The starting design was a nanobody set against a UDP-glucose/GDP-mannose dehydrogenase N-terminal domain-containing protein from Opisthokonta, with all three CDR loops touching the target. Nothing here was measured: every structure and outcome is a computed prediction.

Target sequence: MVTKICGIGAGYVGGSTLSVIAKYCPEIQVTIVDISQKLIDQWNSDVLPIYEPGLDEIVHKVRGKNLFFSTDVDNAIDQAEVIFISVDTPTKKYGMGQVSI

Starting nanobody, numbered sequentially like the target rather than by an antibody scheme: QVQLVESGGGLVRTGGSLRLSCAASGSNSSLLVTKWYRQAPGLQREWIATILIGGRKKYASSVEGRFTGSRENEETVYLYLNNLEPEDTAVYYCEVRFIYSPERYWGQGTQVTVSS

Modelled complex:
Amino acid sequence: MVTKICGIGAGYVGGSTLSVIAKYCPEIQVTIVDISQKLIDQWNSDVLPIYEPGLDEIVHKVRGKNLFFSTDVDNAIDQAEVIFISVDTPTKKYGMGQVSI
Amino acid sequence: QVQLVESGGGLVRTGGSLRLSCAASGSNSSLLVTKWYRQAPGLQREWIATILIGGRKKYASSVEGRFTGSRENEETVYLYLNNLEPEDTAVYYCEVRFIYSPERYWGQGTQVTVSS
């Protein structure tokens, strides 16, 4: 049974999709990481870096419980059983994906 | 088995440029995280850059604006060193983690020497 997952990339897709997983799977610890401290600070603030209907309520409900936003990429990878890669590129987009540890 | 090789070091005059390469072979996986470090004689190893899959990059303040990382393909990352100064003289190392083999791998390093 998966209990710890890590999302690489705190952009629109990673932030919204994995927050929904944290809401519906309270037994799973979800850590979303990015190397941008500004972006992580925004996810940890009262005003999220993106808008999606219902997302504010989800994040504020589960953030600090089983949803975490961090810049410590290595620690999150070390602890995760599953890694999601959610990043945008000009030529290739990595959406939701499963990487086994 | 995985082999990780840094290359591209050498001797260059102040103000010169070099391109370092961090290349993996024997892996059936893409680079997830690539970090560059350097170690000058008598000093502690210093983190200088991180390049994530997808192209997101972060640099130490000591090199920001002069050094640029770029992901060439799924197995190779470059570090462009510009406007080099004697204080940049060091052995440069890359540390990588792969998508399907996320433990840390280190190369043996490549020497950069910047002369006055």

The binder's Leu32, Ile53 and Ile99 gathered around the target's hydrophobic Ile85. Its Lys35, Arg97 and Arg104 formed salt bridges with a target helix bearing Asp74 and Asp78. In CDR2, Leu52, Arg56 and Lys58 lay against the target's Ile35, and Arg56 also paired with the target's Asp34.

The first variant changed Leu32 to Ile and Lys58 to Pro, and was predicted to bind far worse. Leu32 had rested on the target's Ile77 and Ile85, and Lys58 on its Ile35, but the variant had no reliable placement. Isoleucine branches nearer the backbone and proline restricts it, so either could have disturbed the fit.

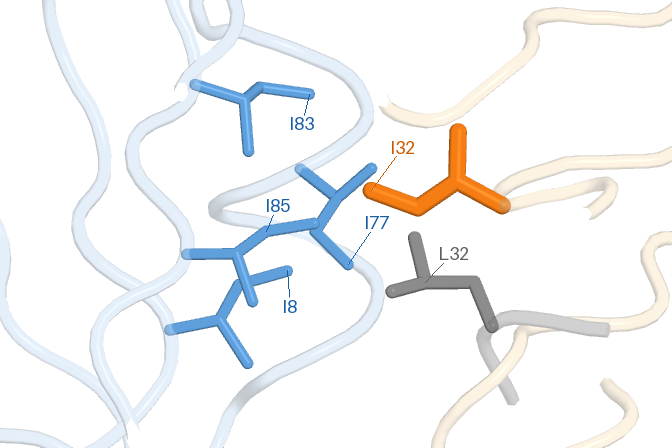
Leu32 to Ile near the target's Ile8, Ile77, Ile83 and Ile85, with the old side chain gray, the new one orange and target residues blue. Only one of the repeated predictions is pictured each time, with dashes for its possible hydrogen bonds; the discussion ignores those that don't recur across predictions.

Changing Arg97 to Asn and Pro102 to Phe greatly weakened the modelled interaction. Arg97 had bridged the target's Asp74 and Asp78, whereas Pro102 only grazed its Ile77. No dependable complex emerged, plausibly because short, neutral asparagine cannot replace those salt bridges.

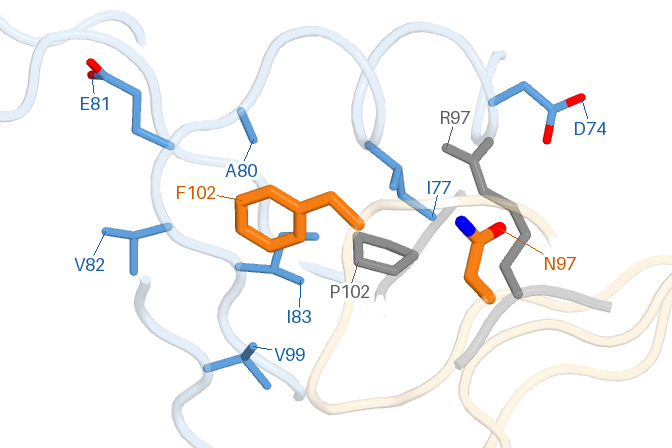
Arg97 to Asn and Pro102 to Phe, with target residues including Asp74, Ile77 and Ile83.

Leu52 to Gln with Arg104 to Lys also gave a much poorer predicted binder, whose position was uncertain. Glutamine put a polar group where leucine had met the target's Ile35. Lysine kept the charge that had engaged the target's Asp74 and Asp78, but offers fewer hydrogen bonds than arginine.

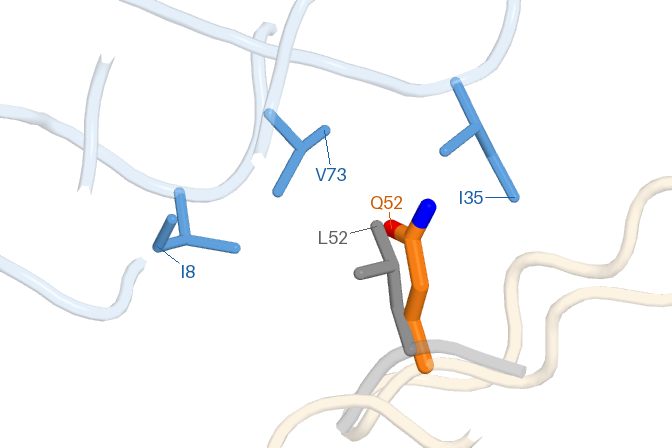
Leu52 to Gln, laid onto the earlier design's pose, near the target's Ile8, Ile35 and Val73.

Ile99 to Val and Pro102 to Arg were together predicted to strengthen binding. The smaller valine still reached the target's Ile85. Where proline had made little contact, Arg102 hydrogen-bonded to the backbone of the target's Ala80 and lay against its Ser100. The binder's Leu52 also gained the target's Ile8, and its Glu95 no longer sat close to the like-charged target Asp74. Arginine's reach is an attractive explanation, though neither substitution was tried alone. This became the working design.

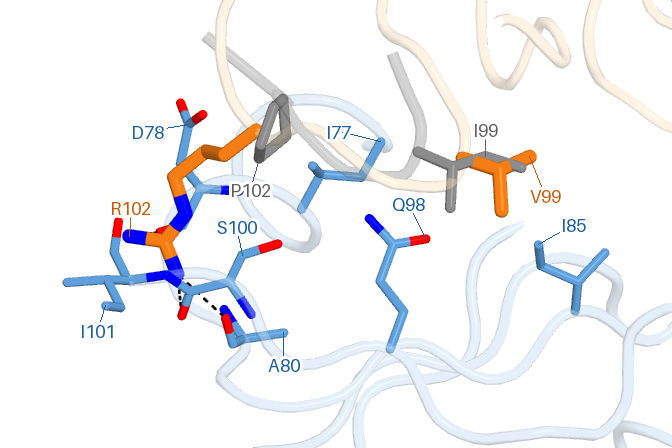
Ile99 to Val and Pro102 to Arg, with target residues including Ala80, Ile85 and Ser100.

With Lys57 to Thr and Lys58 to Arg, predicted binding stayed about the same. Position 57 only brushed the target's Ile35 before and after. Arg58 leaned on Ile35 more than lysine had, to no evident benefit, and the pair was not kept.

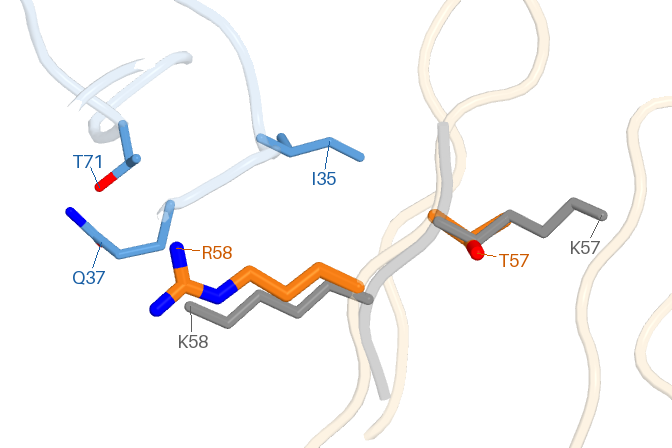
Lys57 to Thr and Lys58 to Arg beside the target's Ile35, Gln37 and Thr71.

Arg56 to Met, combined with Arg97 to Lys, was expected to hurt badly. Both arginines had formed salt bridges, Arg56 with the target's Asp34 and Arg97 with its Asp74 and Asp78. Methionine cannot pair with an acid and lysine has a different reach, either of which might explain why no trustworthy arrangement was found.

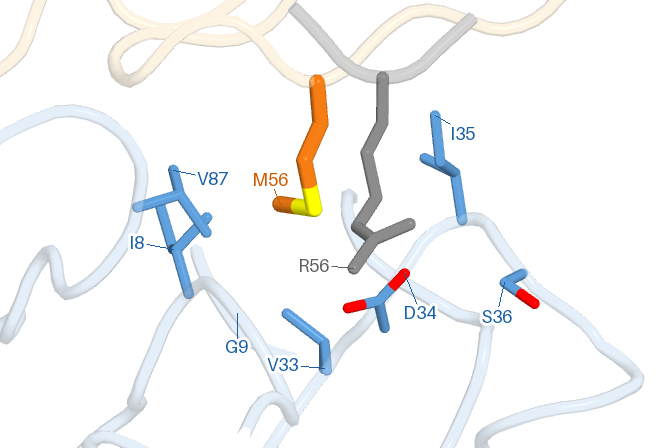
Arg56 to Met among target residues including Asp34, Ile35 and Ser36.

A variant carrying Leu52 to Phe and Arg102 to Val was predicted to bind far worse. It lacked a well-defined position on the target. The ring may have crowded the target's Ile8 and Ile35, where leucine had fitted, and valine's side chain cannot donate arginine's hydrogen bond to the target's Ala80.

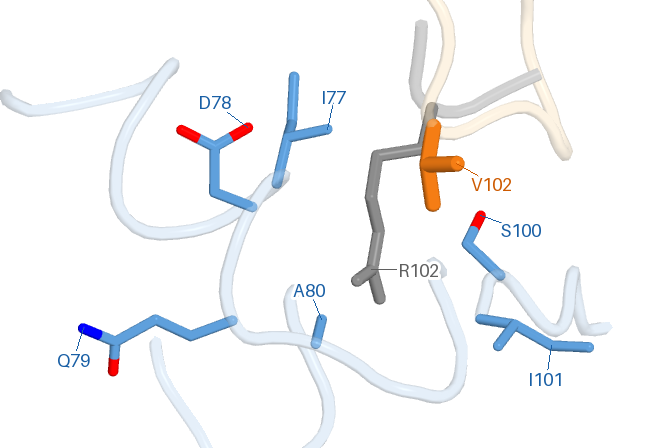
Arg102 to Val, laid onto the earlier design's pose, near target residues including Ile77, Ala80 and Ser100.

The modelled interaction got weaker with Val99 to Trp and Ser101 to Gly. Tryptophan kept the target's Ile85 and spread onto the target's Gln98 and Val99, while binder position 101 made no lasting contact in either form. The added contacts do not explain the decline, though glycine may have loosened CDR3.

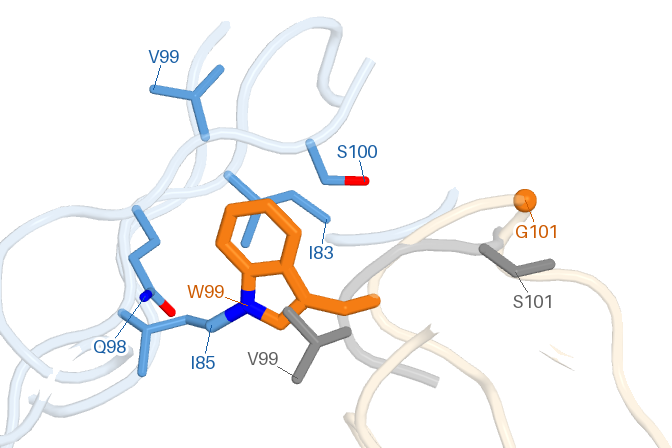
Val99 to Trp and Ser101 to Gly, with target residues including Ile85, Gln98 and Val99.

Ser30 to Glu with Lys57 to Thr made a better predicted binder. Position 30 had no persistent contact before or after, and position 57 still only skimmed the target's Ile35, so the contacts leave the gain unexplained. Both substitutions entered the working design.

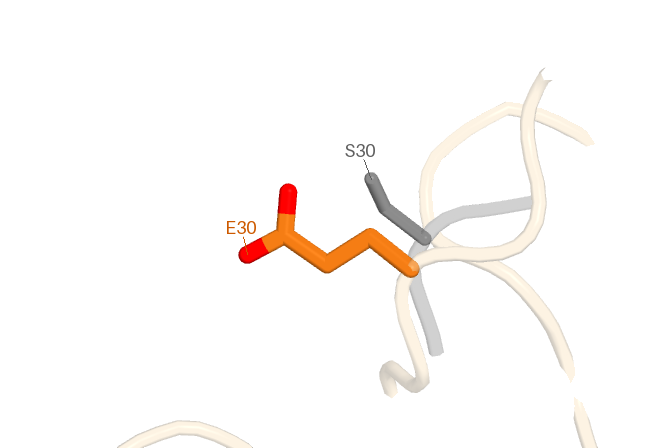
Ser30 to Glu, with no target residue near enough to draw.

Next came Lys58 to Phe and Val99 to Leu, which were predicted to weaken binding sharply. The old side chains had touched the target's Ile35 and Ile85 respectively, and the variant could not be placed with confidence. Both replacements are hydrophobic, so matching the character of those target residues was apparently not enough.

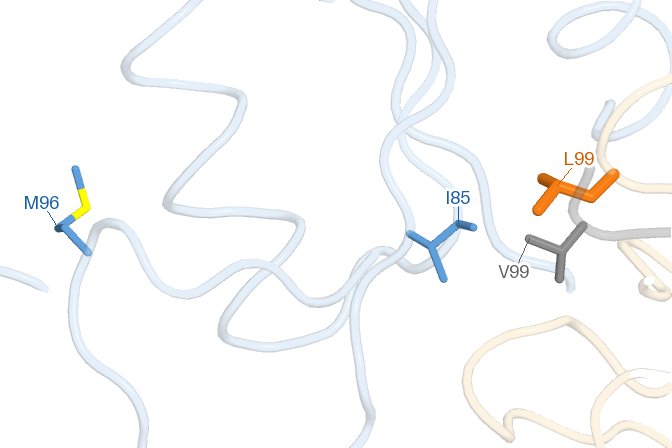
Val99 to Leu near the target's Ile85 and Met96.

Ile53 to Phe with Gly54 to Lys was expected to hurt. Phenylalanine kept the target's Ile85 and added its Val87, while position 54 went from grazing the target's Val87 to grazing its Asp88, without a salt bridge. The binder's Arg104 gained packing on the target's Asp74, but its Glu95 also moved near that acid, and repulsion may have offset the extra contact.

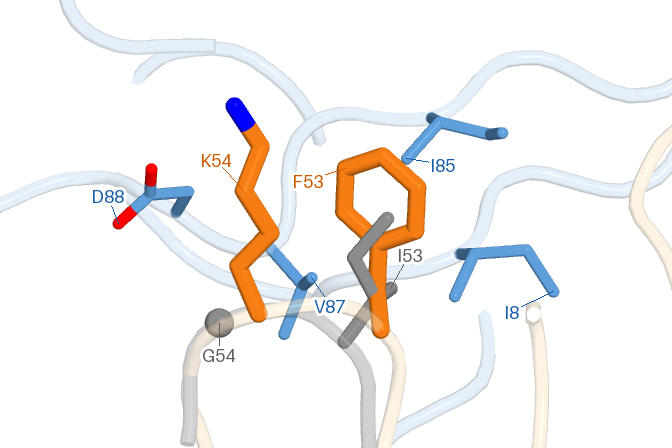
Ile53 to Phe and Gly54 to Lys beside the target's Ile8, Ile85, Val87 and Asp88.

Substituting Tyr100 to Phe and Arg104 to Tyr left a far poorer predicted binder. Tyr100 had only just touched the target's Gln98, but Arg104 had held a salt bridge to its Asp78. No convincing complex resulted, and the lost charge seems the likelier cause.

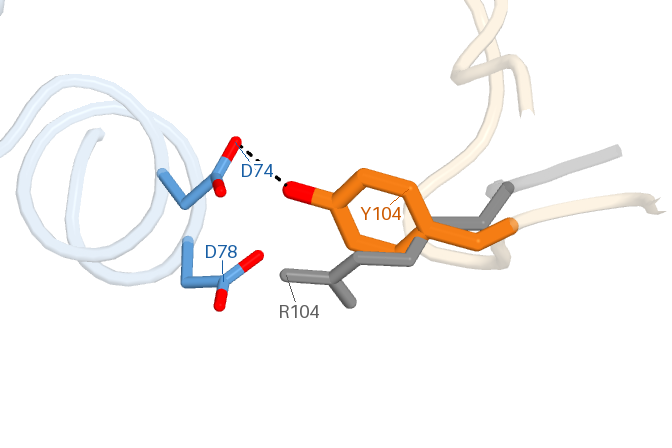
Arg104 to Tyr beside the target's Asp74 and Asp78.

After Ile53 to Val and Arg56 to Phe, the modelled interaction was much weaker. Valine still met the target's Ile85, and phenylalanine lay on its Gly9 and Ile35, but the salt bridge to its Asp34 was gone. The binder's Leu32 and Val99 also lost the target's Ile85, and Leu52 traded the target's Ile8 for Val73, suggesting a shift across the hydrophobic surface.

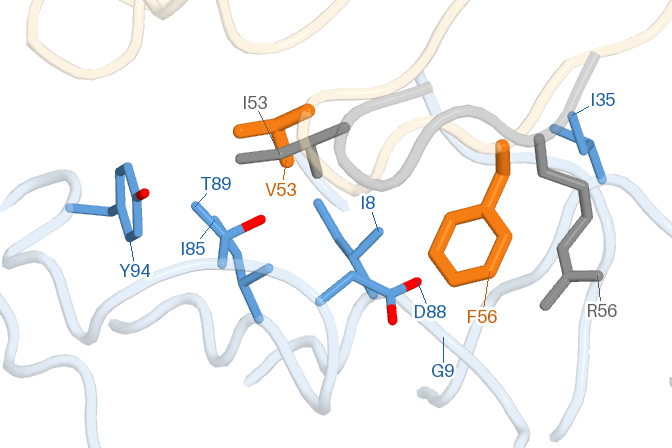
Ile53 to Val and Arg56 to Phe, with target residues including Gly9, Ile35 and Ile85.

Ser29 to Thr and Val33 to Leu were expected to help. Position 29 made no steady contact either way. Val33 had hardly reached the target's Val73 and Ile77, whereas the longer leucine settled against Val73, probably filling spare room. The binder's Leu52 also gained contact with the target's Asp34, and Arg104 regained a salt bridge to its Asp74. The working design took both substitutions.

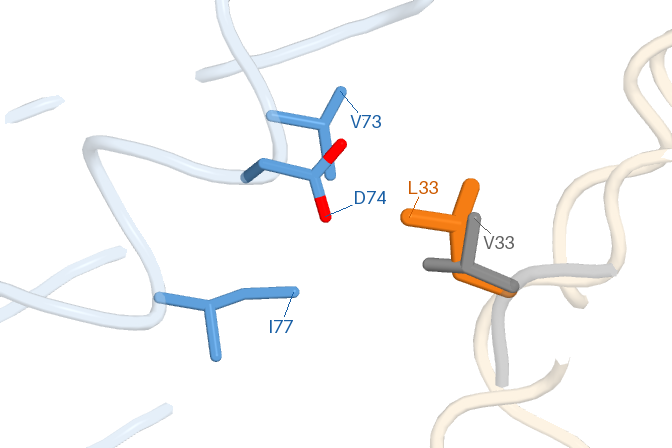
Val33 to Leu beside the target's Val73, Asp74 and Ile77.

Arg97 to Lys with Tyr100 to His was predicted to bind much worse. Lysine kept the salt bridges to the target's Asp74 and Asp78 and hydrogen-bonded to the Asp74 backbone, but lost arginine's packing on the target's Ile77. Histidine dropped the hydrogen bond that Tyr100 by then made to the target's Gln98, and several CDR2 contacts also disappeared. Preserving the salt bridges was seemingly insufficient.

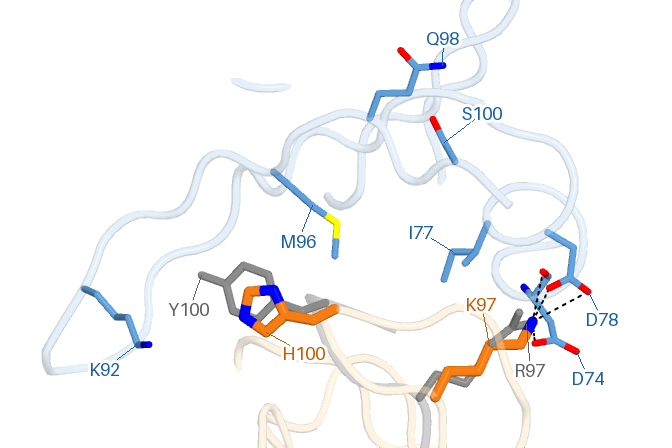
Arg97 to Lys and Tyr100 to His, with target residues including Asp74, Ile77, Asp78 and Gln98.

Pairing Arg97 to Lys with Arg102 to Lys was predicted to weaken binding greatly. Lys97 again held both target aspartates but lost the target's Ile77. Arg102 had been hydrogen-bonding to the backbone of the target's Ile77, Ala80 and Glu81 and packing against its Ile77 and Ile83, and lysine retained only the Ala80 bond. Since charge was unchanged, arginine's flat tip and several donors probably mattered.

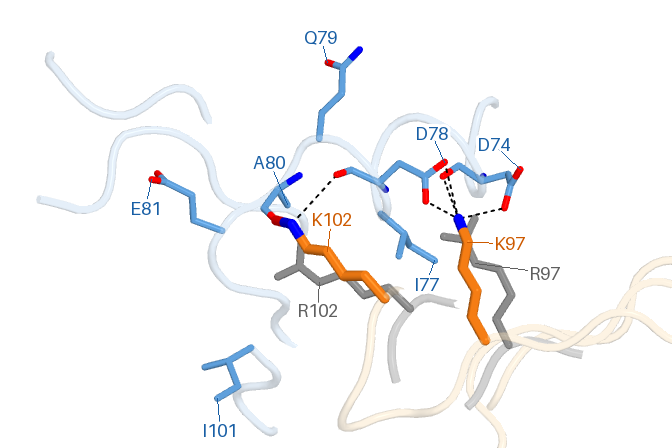
Arg97 to Lys and Arg102 to Lys, with target residues including Asp74, Ile77, Ala80 and Glu81.

The best design overall, a far better predicted binder than the start, carried Ser29 to Thr, Ser30 to Glu, Val33 to Leu, Lys57 to Thr, Ile99 to Val and Pro102 to Arg. Its interface was modelled with confidence, and Glu30 now formed a salt bridge with the target's Lys92 and a hydrogen bond with its Tyr94.

Final sequence: QVQLVESGGGLVRTGGSLRLSCAASGSNTELLLTKWYRQAPGLQREWIATILIGGRTKYASSVEGRFTGSRENEETVYLYLNNLEPEDTAVYYCEVRFVYSRERYWGQGTQVTVSS

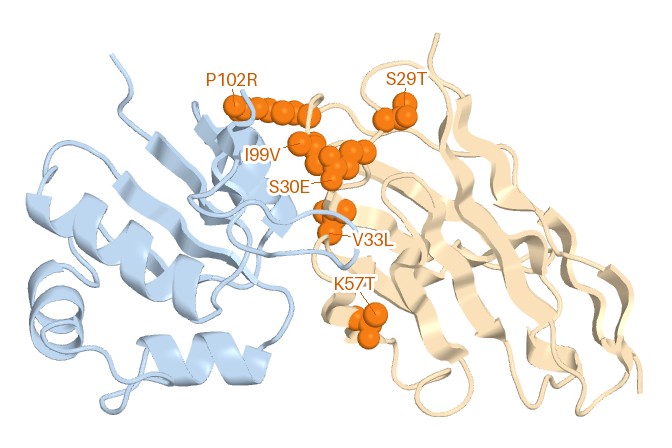
The final complex, with the target pale blue, the binder pale orange and side chains that differ from the start as orange spheres.

For this target, the predictions favor aliphatic side chains on its hydrophobic surface: the binder's Leu32 and Leu52 on Ile8, Leu52 on Ile35, Leu33 on Val73, and Ile53 and Val99 on Ile85. They favor positive charge facing its acids, with the binder's Arg56 at Asp34, Lys35 at Asp74, and Arg97 and Arg104 at Asp74 and Asp78. They also favor arginine at binder position 102 to bond with the target backbone around Ala80, with the binder's Glu30 and Tyr100 adding polar contacts. They disfavor replacing these arginines, even with lysine, putting aromatic rings at binder positions 52, 53, 58 or 99, and bringing an acid close to the target's Asp74. Because substitutions always came in pairs, each preference for a single position remains an inference.